# A Nanobody Against a YokE-like PH Domain

The target was a YokE-like PH domain-containing protein from Paenisporosarcina.

Target sequence: MNKEQHAMIVYTEVERKIDFYYKLQKIATHHELTITSENVTTARTKFTLNQVLDVSYRPFSSEAGILYLHTNQGVFPFNIHSNPQTFIDTFRSFK

Starting nanobody, numbered sequentially along the chain: EVQLVESGGGLVQAGGSLRLSCVASGITSDSETMAWYRQPPGNERDWVATIAFDITFYADSVKGRFTVSRDNAKNTLYLQMNSLEPEDTATYYCWDYEYQIWGQGTLVTVSS

Modelled complex:
Amino acid sequence: MNKEQHAMIVYTEVERKIDFYYKLQKIATHHELTITSENVTTARTKFTLNQVLDVSYRPFSSEAGILYLHTNQGVFPFNIHSNPQTFIDTFRSFK
Amino acid sequence: EVQLVESGGGLVQAGGSLRLSCVASGITSDSETMAWYRQPPGNERDWVATIAFDITFYADSVKGRFTVSRDNAKNTLYLQMNSLEPEDTATYYCWDYEYQIWGQGTLVTVSS
């Protein structure tokens, strides 16, 4: 039987809050972006694989960049600090 | 308080143009990803266009006709809509990804 196949990449999300003194606070947290043959899952949303039309990557240094999920619900950015090639290759293998 | 206020909607003939504005009130200039969505009458909200940093993305249905841009000095997101079709009739909403907030919407009606 087919076993779940997946890849994972960690991304940083910056939560923005206005504190008691009306000052902007930025809190960074780490989350997983995962892919299986059925789904692409983020901290906020679980997309079916069909909803994700493309995955692209824009580096801004040798170790950091932005991975974009192109979906029928919009384009969503993910700040990553690792090489996304395995994640992208895995996505391509399911299409 | 952080608010988004859309304006610029109205009635326009097919083939015409409109420019929508979305003014961010109380937001600093740190928002990187903003988008336009639209809700046609009786339908779900559909994605239209996104600007992330200085990179723009468009739904296939609006490519070549719509342009998203922003003026950070004015904290304003724009949607230039050209070659409008009756199928573009919808309430258009501004969305800020980093703050996870919606505007109230502005109605665009395209008559044939």

All structures and binding outcomes described here were model predictions, and experiments might show something different.

## Mutant 1

Two swaps in the binder's CDR2, phenylalanine 53 to glutamate and phenylalanine 57 to leucine, were computed to be highly unfavorable. In the parent, here the starting design, Phe53 lay against target Ile66, and Phe57 against target His70 and Val75. The mutant had no reliable pose. Removing two rings from these strand residues probably cost nonpolar contact, though neither swap could be blamed individually.

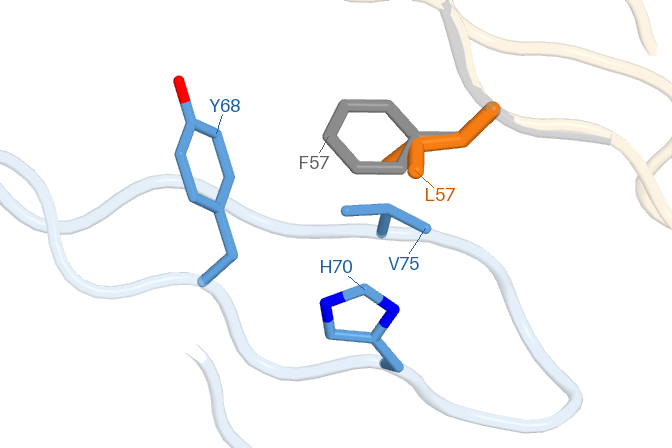
Phenylalanine 57 to leucine, overlaid on the parent's pose near target Tyr68, His70 and Val75, with the old side chain gray, the new one orange and target residues blue. Each close-up shows one of several predicted models, with close polar atoms joined by dashes; the text goes by what most predictions agree on, which may be fewer bonds.

## Mutant 2

Changing threonine 50 to leucine and alanine 52 to tyrosine, both in CDR2, made the binder far less likely to bind, by the model. Thr50 had grazed target Val75, while Ala52 rested on target Tyr68. Both replacements were bulkier, and the lack of a dependable pose suggested crowding at one or both sites.

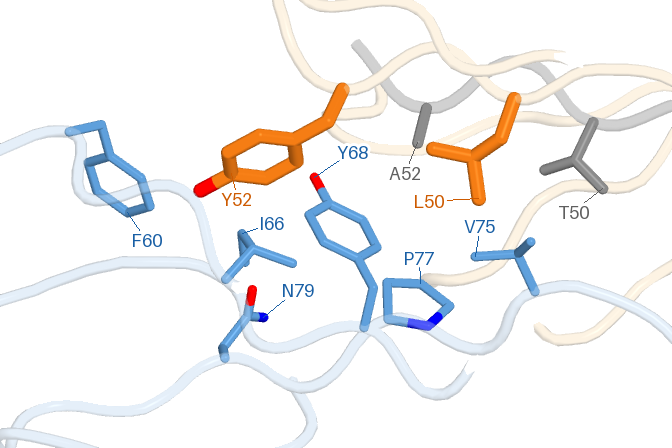
Alanine 52 to tyrosine and threonine 50 to leucine, near target Tyr68, Val75 and Pro77.

## Mutant 3

A single CDR3 swap, tyrosine 97 to isoleucine, was greatly inferior by the score. The tyrosine had lain against target Phe76 and Pro77, and without it the model found no convincing complex. Isoleucine is hydrophobic, but its branched shape may have been a poor substitute for a flat ring beside proline.

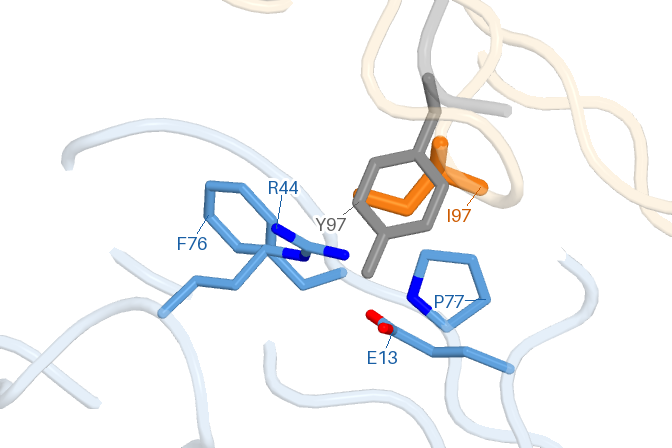
Tyrosine 97 to isoleucine, near target Phe76 and Pro77.

## Mutant 4

Threonine 50 to leucine, now with glutamate 98 to aspartate in CDR3, was computed to be very unfavorable. Glu98 had leaned on target Arg16, and aspartate kept the charge with a shorter reach. Leu50 again added bulk near target Val75. The pose was too uncertain to separate these effects.

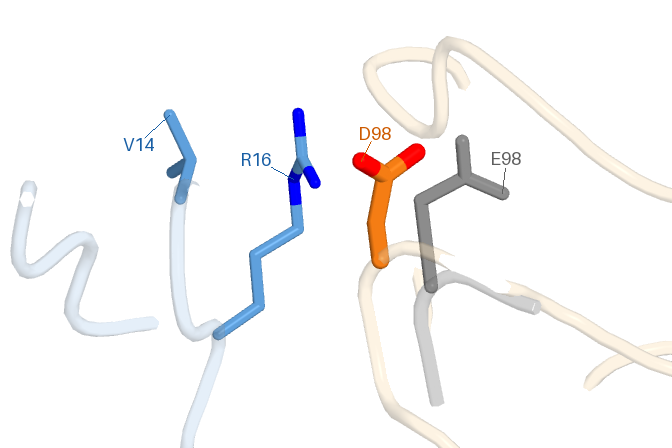
Glutamate 98 to aspartate, near target Val14 and Arg16.

## Mutant 5

The combination of phenylalanine 53 to tyrosine and tyrosine 99 to tryptophan was superior by the score. Tyr53 kept the contact with target Ile66 and added Phe60. In CDR3, Tyr99 had packed only on target Arg16, whereas Trp99 also reached Ile18 and Leu24. Broader coverage of nonpolar surface was a plausible reason, although each swap's share was unknown. This mutant became the parent.

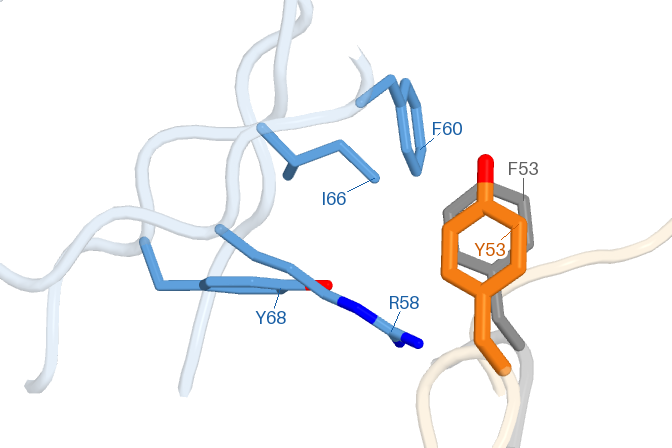
Phenylalanine 53 to tyrosine, near target Phe60 and Ile66.

## Mutant 6

With tyrosine 53 to phenylalanine and phenylalanine 57 to aspartate, the binder was much less likely to bind, by the model. No trustworthy pose emerged. Since the starting design had docked with Phe53, suspicion fell mainly on Asp57, a small charged group replacing the ring that covered target His70 and Val75.

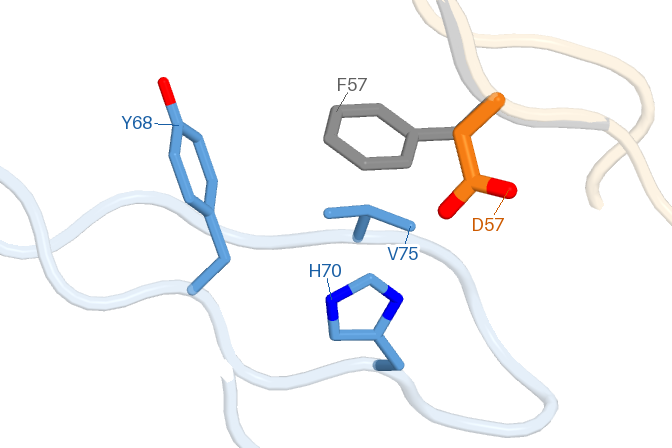
Phenylalanine 57 to aspartate, overlaid on the parent's pose near target His70 and Val75.

## Mutant 7

Isoleucine 55 to valine in CDR2, paired with tyrosine 97 to isoleucine, was far inferior by the score. Ile55 had rested against target Arg58, and Tyr97 against target Phe76 and Pro77. The mutant could not be placed with confidence. Ile97 alone had done the same in mutant 3, so little was learned about Val55.

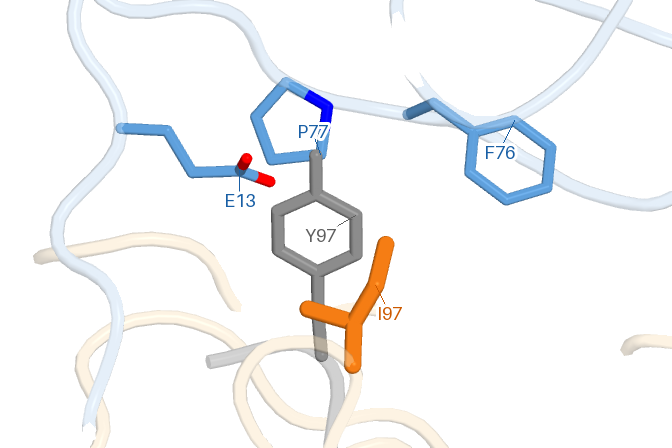
Tyrosine 97 to isoleucine, beside target Glu13, Phe76 and Pro77.

## Mutant 8

Swapping phenylalanine 57 to histidine and glutamine 100 to glutamate was computed to be strongly unfavorable. The CDR3 residue Gln100 had packed on and hydrogen-bonded to Arg44, in a target loop. Glutamate might have paired with that arginine, but no credible pose formed. His57 also offered target His70 and Val75 a smaller, more polar ring, so either swap could have been responsible.

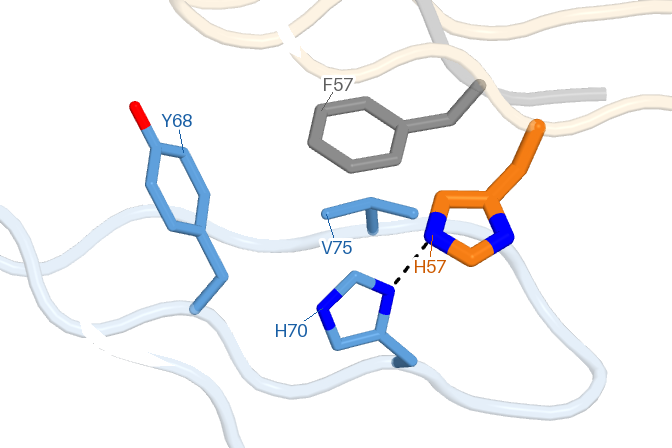
Phenylalanine 57 to histidine, near target His70 and Val75.

## Mutant 9

The mutant carrying isoleucine 55 to leucine and glutamate 98 to glycine was inferior by the score. Leu55 retained target Arg58 and gained Tyr68, but Gly98 only brushed target Val14 and Arg16. Losing glutamate's packing and negative charge beside Arg16, or loosening CDR3 with glycine, may have outweighed the new contact.

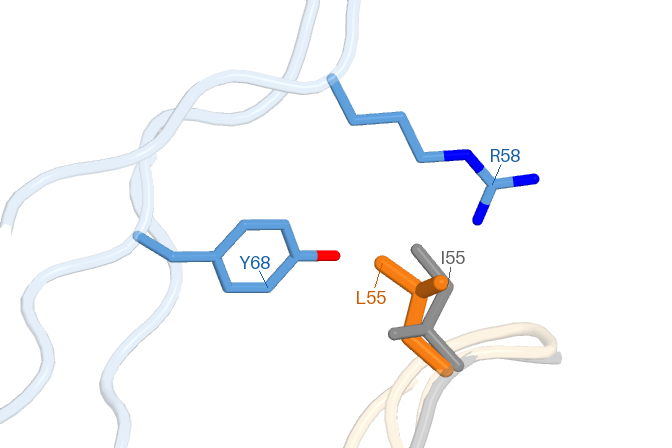
Isoleucine 55 to leucine, near target Arg58 and Tyr68.

## Mutant 10

On its own, threonine 50 to tyrosine left the binder far less likely to bind, by the model. Threonine's light touch on target Val75 gave way to an unresolved pose. Together with the two Leu50 mutants, this suggested that there was little room to fill here.

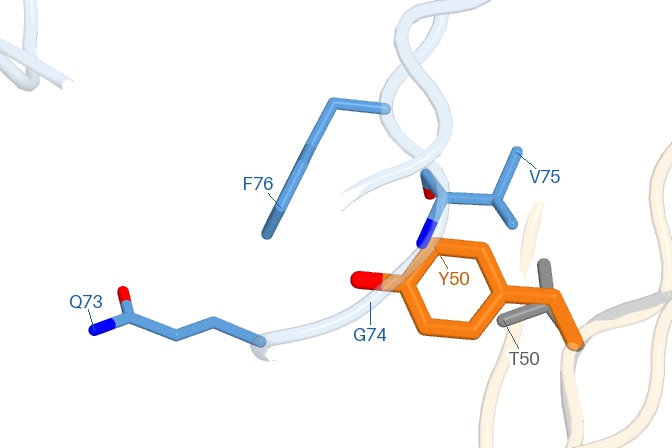
Threonine 50 to tyrosine, overlaid on the parent's pose near target Gln73, Gly74, Val75 and Phe76.

## Mutant 11

Two CDR3 swaps, tyrosine 97 to valine and tryptophan 99 to glutamine, were computed to be highly unfavorable. They removed one ring from target Phe76 and Pro77 and another from target Arg16, Ile18 and Leu24, and the docking became unreliable. Valine is branched like the isoleucine tried earlier, and glutamine lacks tryptophan's broad face, so both may have contributed.

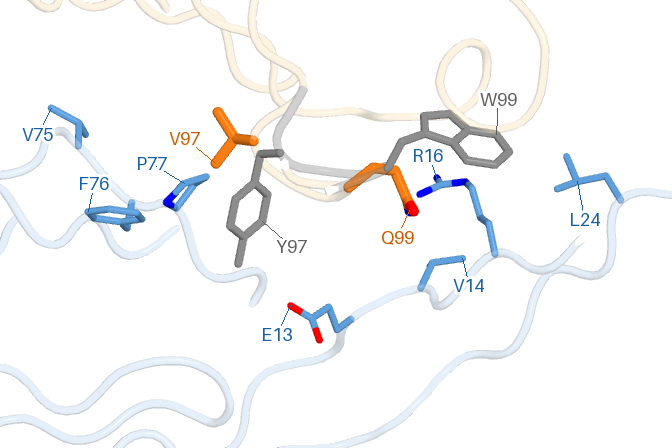
Tyrosine 97 to valine and tryptophan 99 to glutamine, near target Arg16, Leu24, Phe76 and Pro77.

## Mutant 12

Tyrosine 97 to histidine made the binder more likely to bind, by the model. His97 stayed on target Pro77 but gave up Phe76, while binder Tyr53 gained contact with target Arg58. Histidine, unlike isoleucine or valine, preserved a flat ring, which may be what this site required. The contacts did not clearly explain its advantage over tyrosine. His97 joined Tyr53 and Trp99 in the new parent.

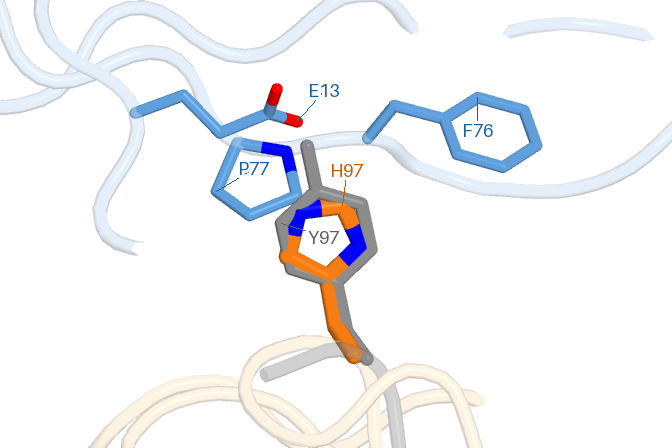
Tyrosine 97 to histidine, near target Phe76 and Pro77.

## Mutant 13

Phenylalanine 57 to arginine with glutamine 100 to glycine proved far inferior by the score. The first swap replaced the ring on target His70 and Val75 with a flexible, charged chain. The second deleted the side chain that bonded to target Arg44. Either could have accounted for the absence of a firm pose.

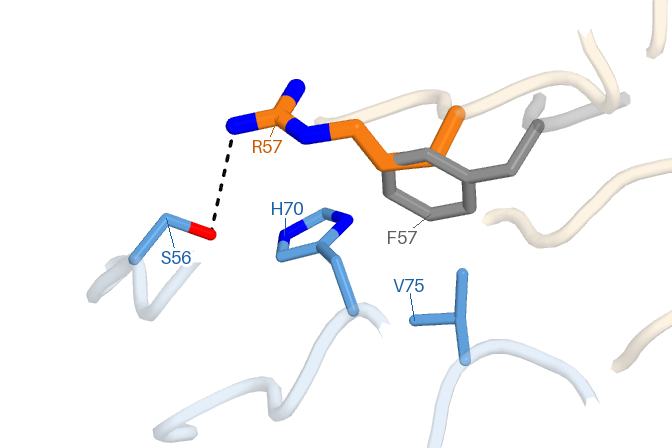
Phenylalanine 57 to arginine, near target His70 and Val75.

## Mutant 14

Changing tyrosine 53 to glycine and tryptophan 99 to isoleucine was computed to be very unfavorable. Gly53 lost target Phe60 and Ile66 and scarcely reached Arg58. Ile99 lost target Ile18 and Leu24 and only skimmed Arg16, which binder Glu98 also ceased to pack against. Thinning two separate patches at once probably explained the size of the drop.

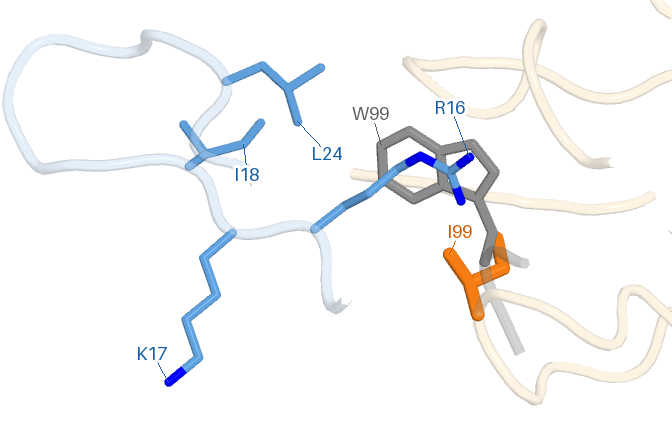
Tryptophan 99 to isoleucine, near target Arg16, Ile18 and Leu24.

## Mutant 15

After tyrosine 53 to serine and phenylalanine 57 to lysine, the binder was much less likely to bind, by the model. Its placement was uncertain. The swaps took rings away from target Arg58, Phe60 and Ile66 and from target His70 and Val75. Lysine continued a pattern in which every mutant with a charge at position 57 had fared badly, though always alongside another swap.

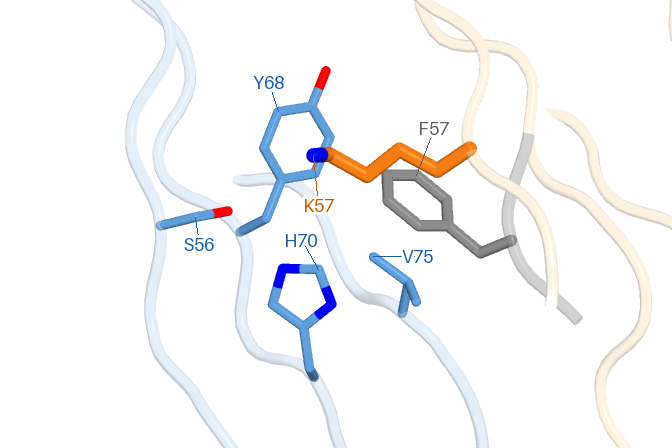
Phenylalanine 57 to lysine, near target Tyr68, His70 and Val75.

## Mutant 16

Aspartate 30 to leucine in CDR1, together with alanine 52 to valine, was greatly inferior by the score. Asp30 had formed salt bridges with target Arg16 and Lys26, whereas Leu30 made no lasting contact. Val52 kept target Tyr68 and added Pro77, and binder Phe57 also reached Tyr68. However, binder Thr50, Tyr53 and His97 lost target Val75, Arg58 and Pro77, respectively. Both the missing charge pairing and displacement by the larger valine were plausible causes.

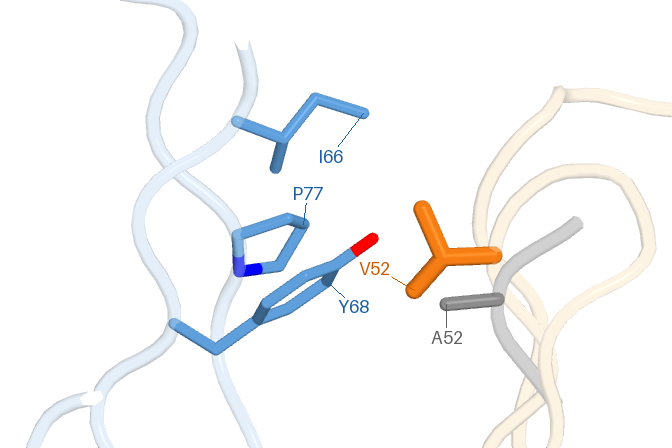
Alanine 52 to valine, near target Tyr68 and Pro77.

## Mutant 17

Tyrosine 53 to leucine was computed to be roughly neutral. Leu53 still packed on target Arg58 but no longer reached Phe60 or Ile66. Those contacts therefore seemed dispensable in this parent, which hinted that Trp99 had mattered more in mutants 5 and 14. The parent kept Tyr53.

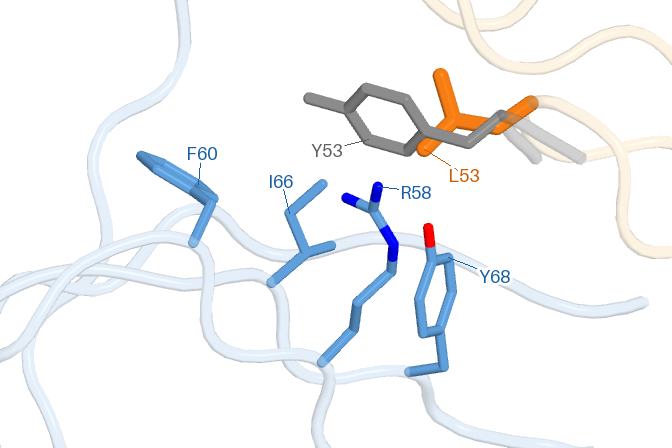
Tyrosine 53 to leucine, near target Arg58, Phe60 and Ile66.

## Mutant 18

Isoleucine 27 to leucine in CDR1, with tyrosine 53 to serine, was about level with the parent by the score. Ile27 had packed on target Leu24, while Leu27 only grazed Ile18 and Leu24. Ser53 traded the ring's packing for a hydrogen bond to target Arg58. Binder Glu32 newly touched target Ile66 and hydrogen-bonded to Tyr68, perhaps compensating. This tolerance of serine pointed to Lys57 as the likelier problem in mutant 15. Neither swap was carried forward.

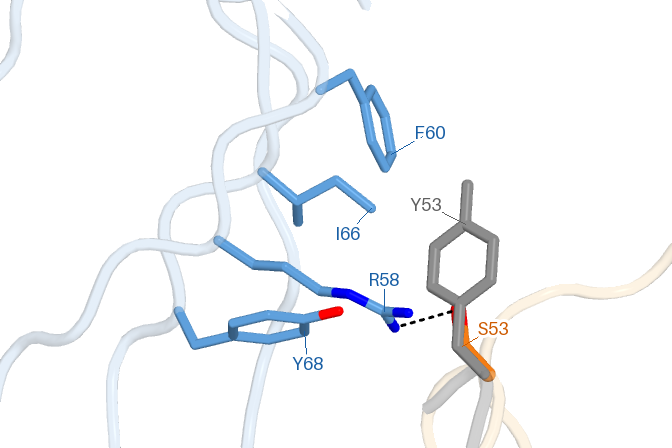
Tyrosine 53 to serine, near target Arg58, Phe60, Ile66 and Tyr68.

## Mutant 19

The CDR2 pair of isoleucine 55 to glutamate and phenylalanine 57 to tryptophan was computed to be favorable. Trp57 held target His70 and Val75 and extended to Tyr68, while binder Asp30 gained packing on target Arg16. Glu55, like the parent's isoleucine, made only marginal contact with target Arg58, though its charge complemented that residue. The wider ring was an appealing explanation, but the swaps were not tested separately. Both were kept.

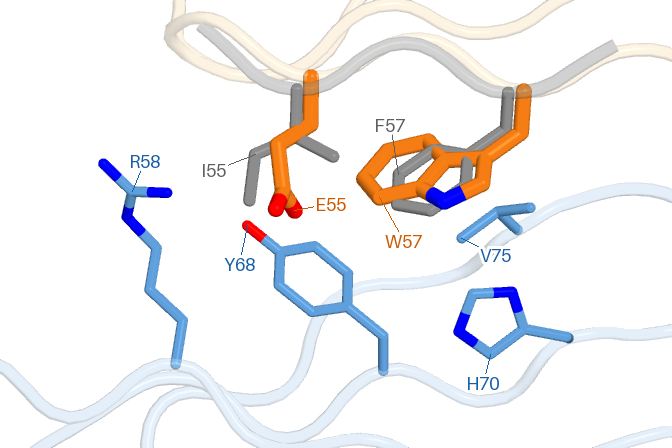
Phenylalanine 57 to tryptophan and isoleucine 55 to glutamate, near target Arg58, Tyr68, His70 and Val75.

## The resulting design

Mutant 19 was the best overall, with a confidently predicted interface, and was far superior to the starting design by the score. It carried Tyr53, Glu55, Trp57, His97 and Trp99.

Final sequence: EVQLVESGGGLVQAGGSLRLSCVASGITSDSETMAWYRQPPGNERDWVATIAYDETWYADSVKGRFTVSRDNAKNTLYLQMNSLEPEDTATYYCWDHEWQIWGQGTLVTVSS

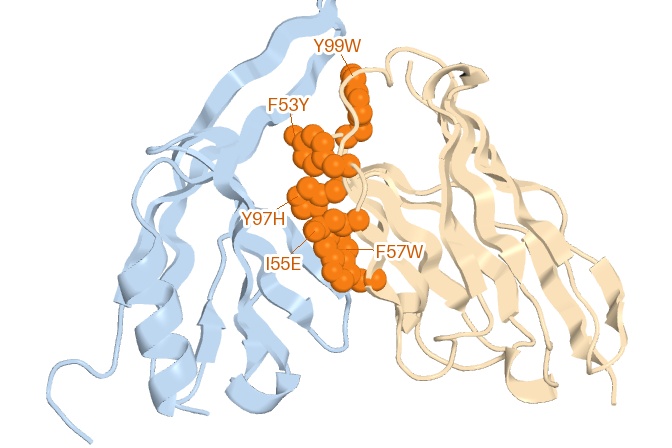
The final complex, with the target pale blue, the binder pale orange and side chains that differ from the start as orange spheres.

## What the target wants from a binder

The predictions favored rings laid across the target's strands: tryptophan at binder position 57 over Tyr68, His70 and Val75, tryptophan at 99 over Arg16 and Leu24, and histidine at 97 against Pro77. Only the histidine's benefit was shown in isolation. Position 53 was more forgiving, accepting tyrosine, leucine or serine beside target Arg58.

Around these rings, the favored design met the target's positive charges with acidic or polar groups. Binder Asp30 bridged to Arg16 and Lys26, Asp54 bridged to Arg58, Glu98 packed on Arg16 and bonded to it through the backbone, and Gln100 hydrogen-bonded to Arg44. Other contacts were never varied: binder Thr33 on target Pro77, and the framework residues Tyr37, bonded to the backbone of target Gln73, and Trp47, packed on target Gln73, Gly74 and Val75.

The predictions favored keeping binder Thr50 and Ala52 small, and disfavored branched aliphatic residues at 97. With less certainty, because the swaps came in pairs, they also disfavored smaller or charged side chains at 57, loss of the ring at 99, shortening Glu98, and replacing Asp30 or Gln100.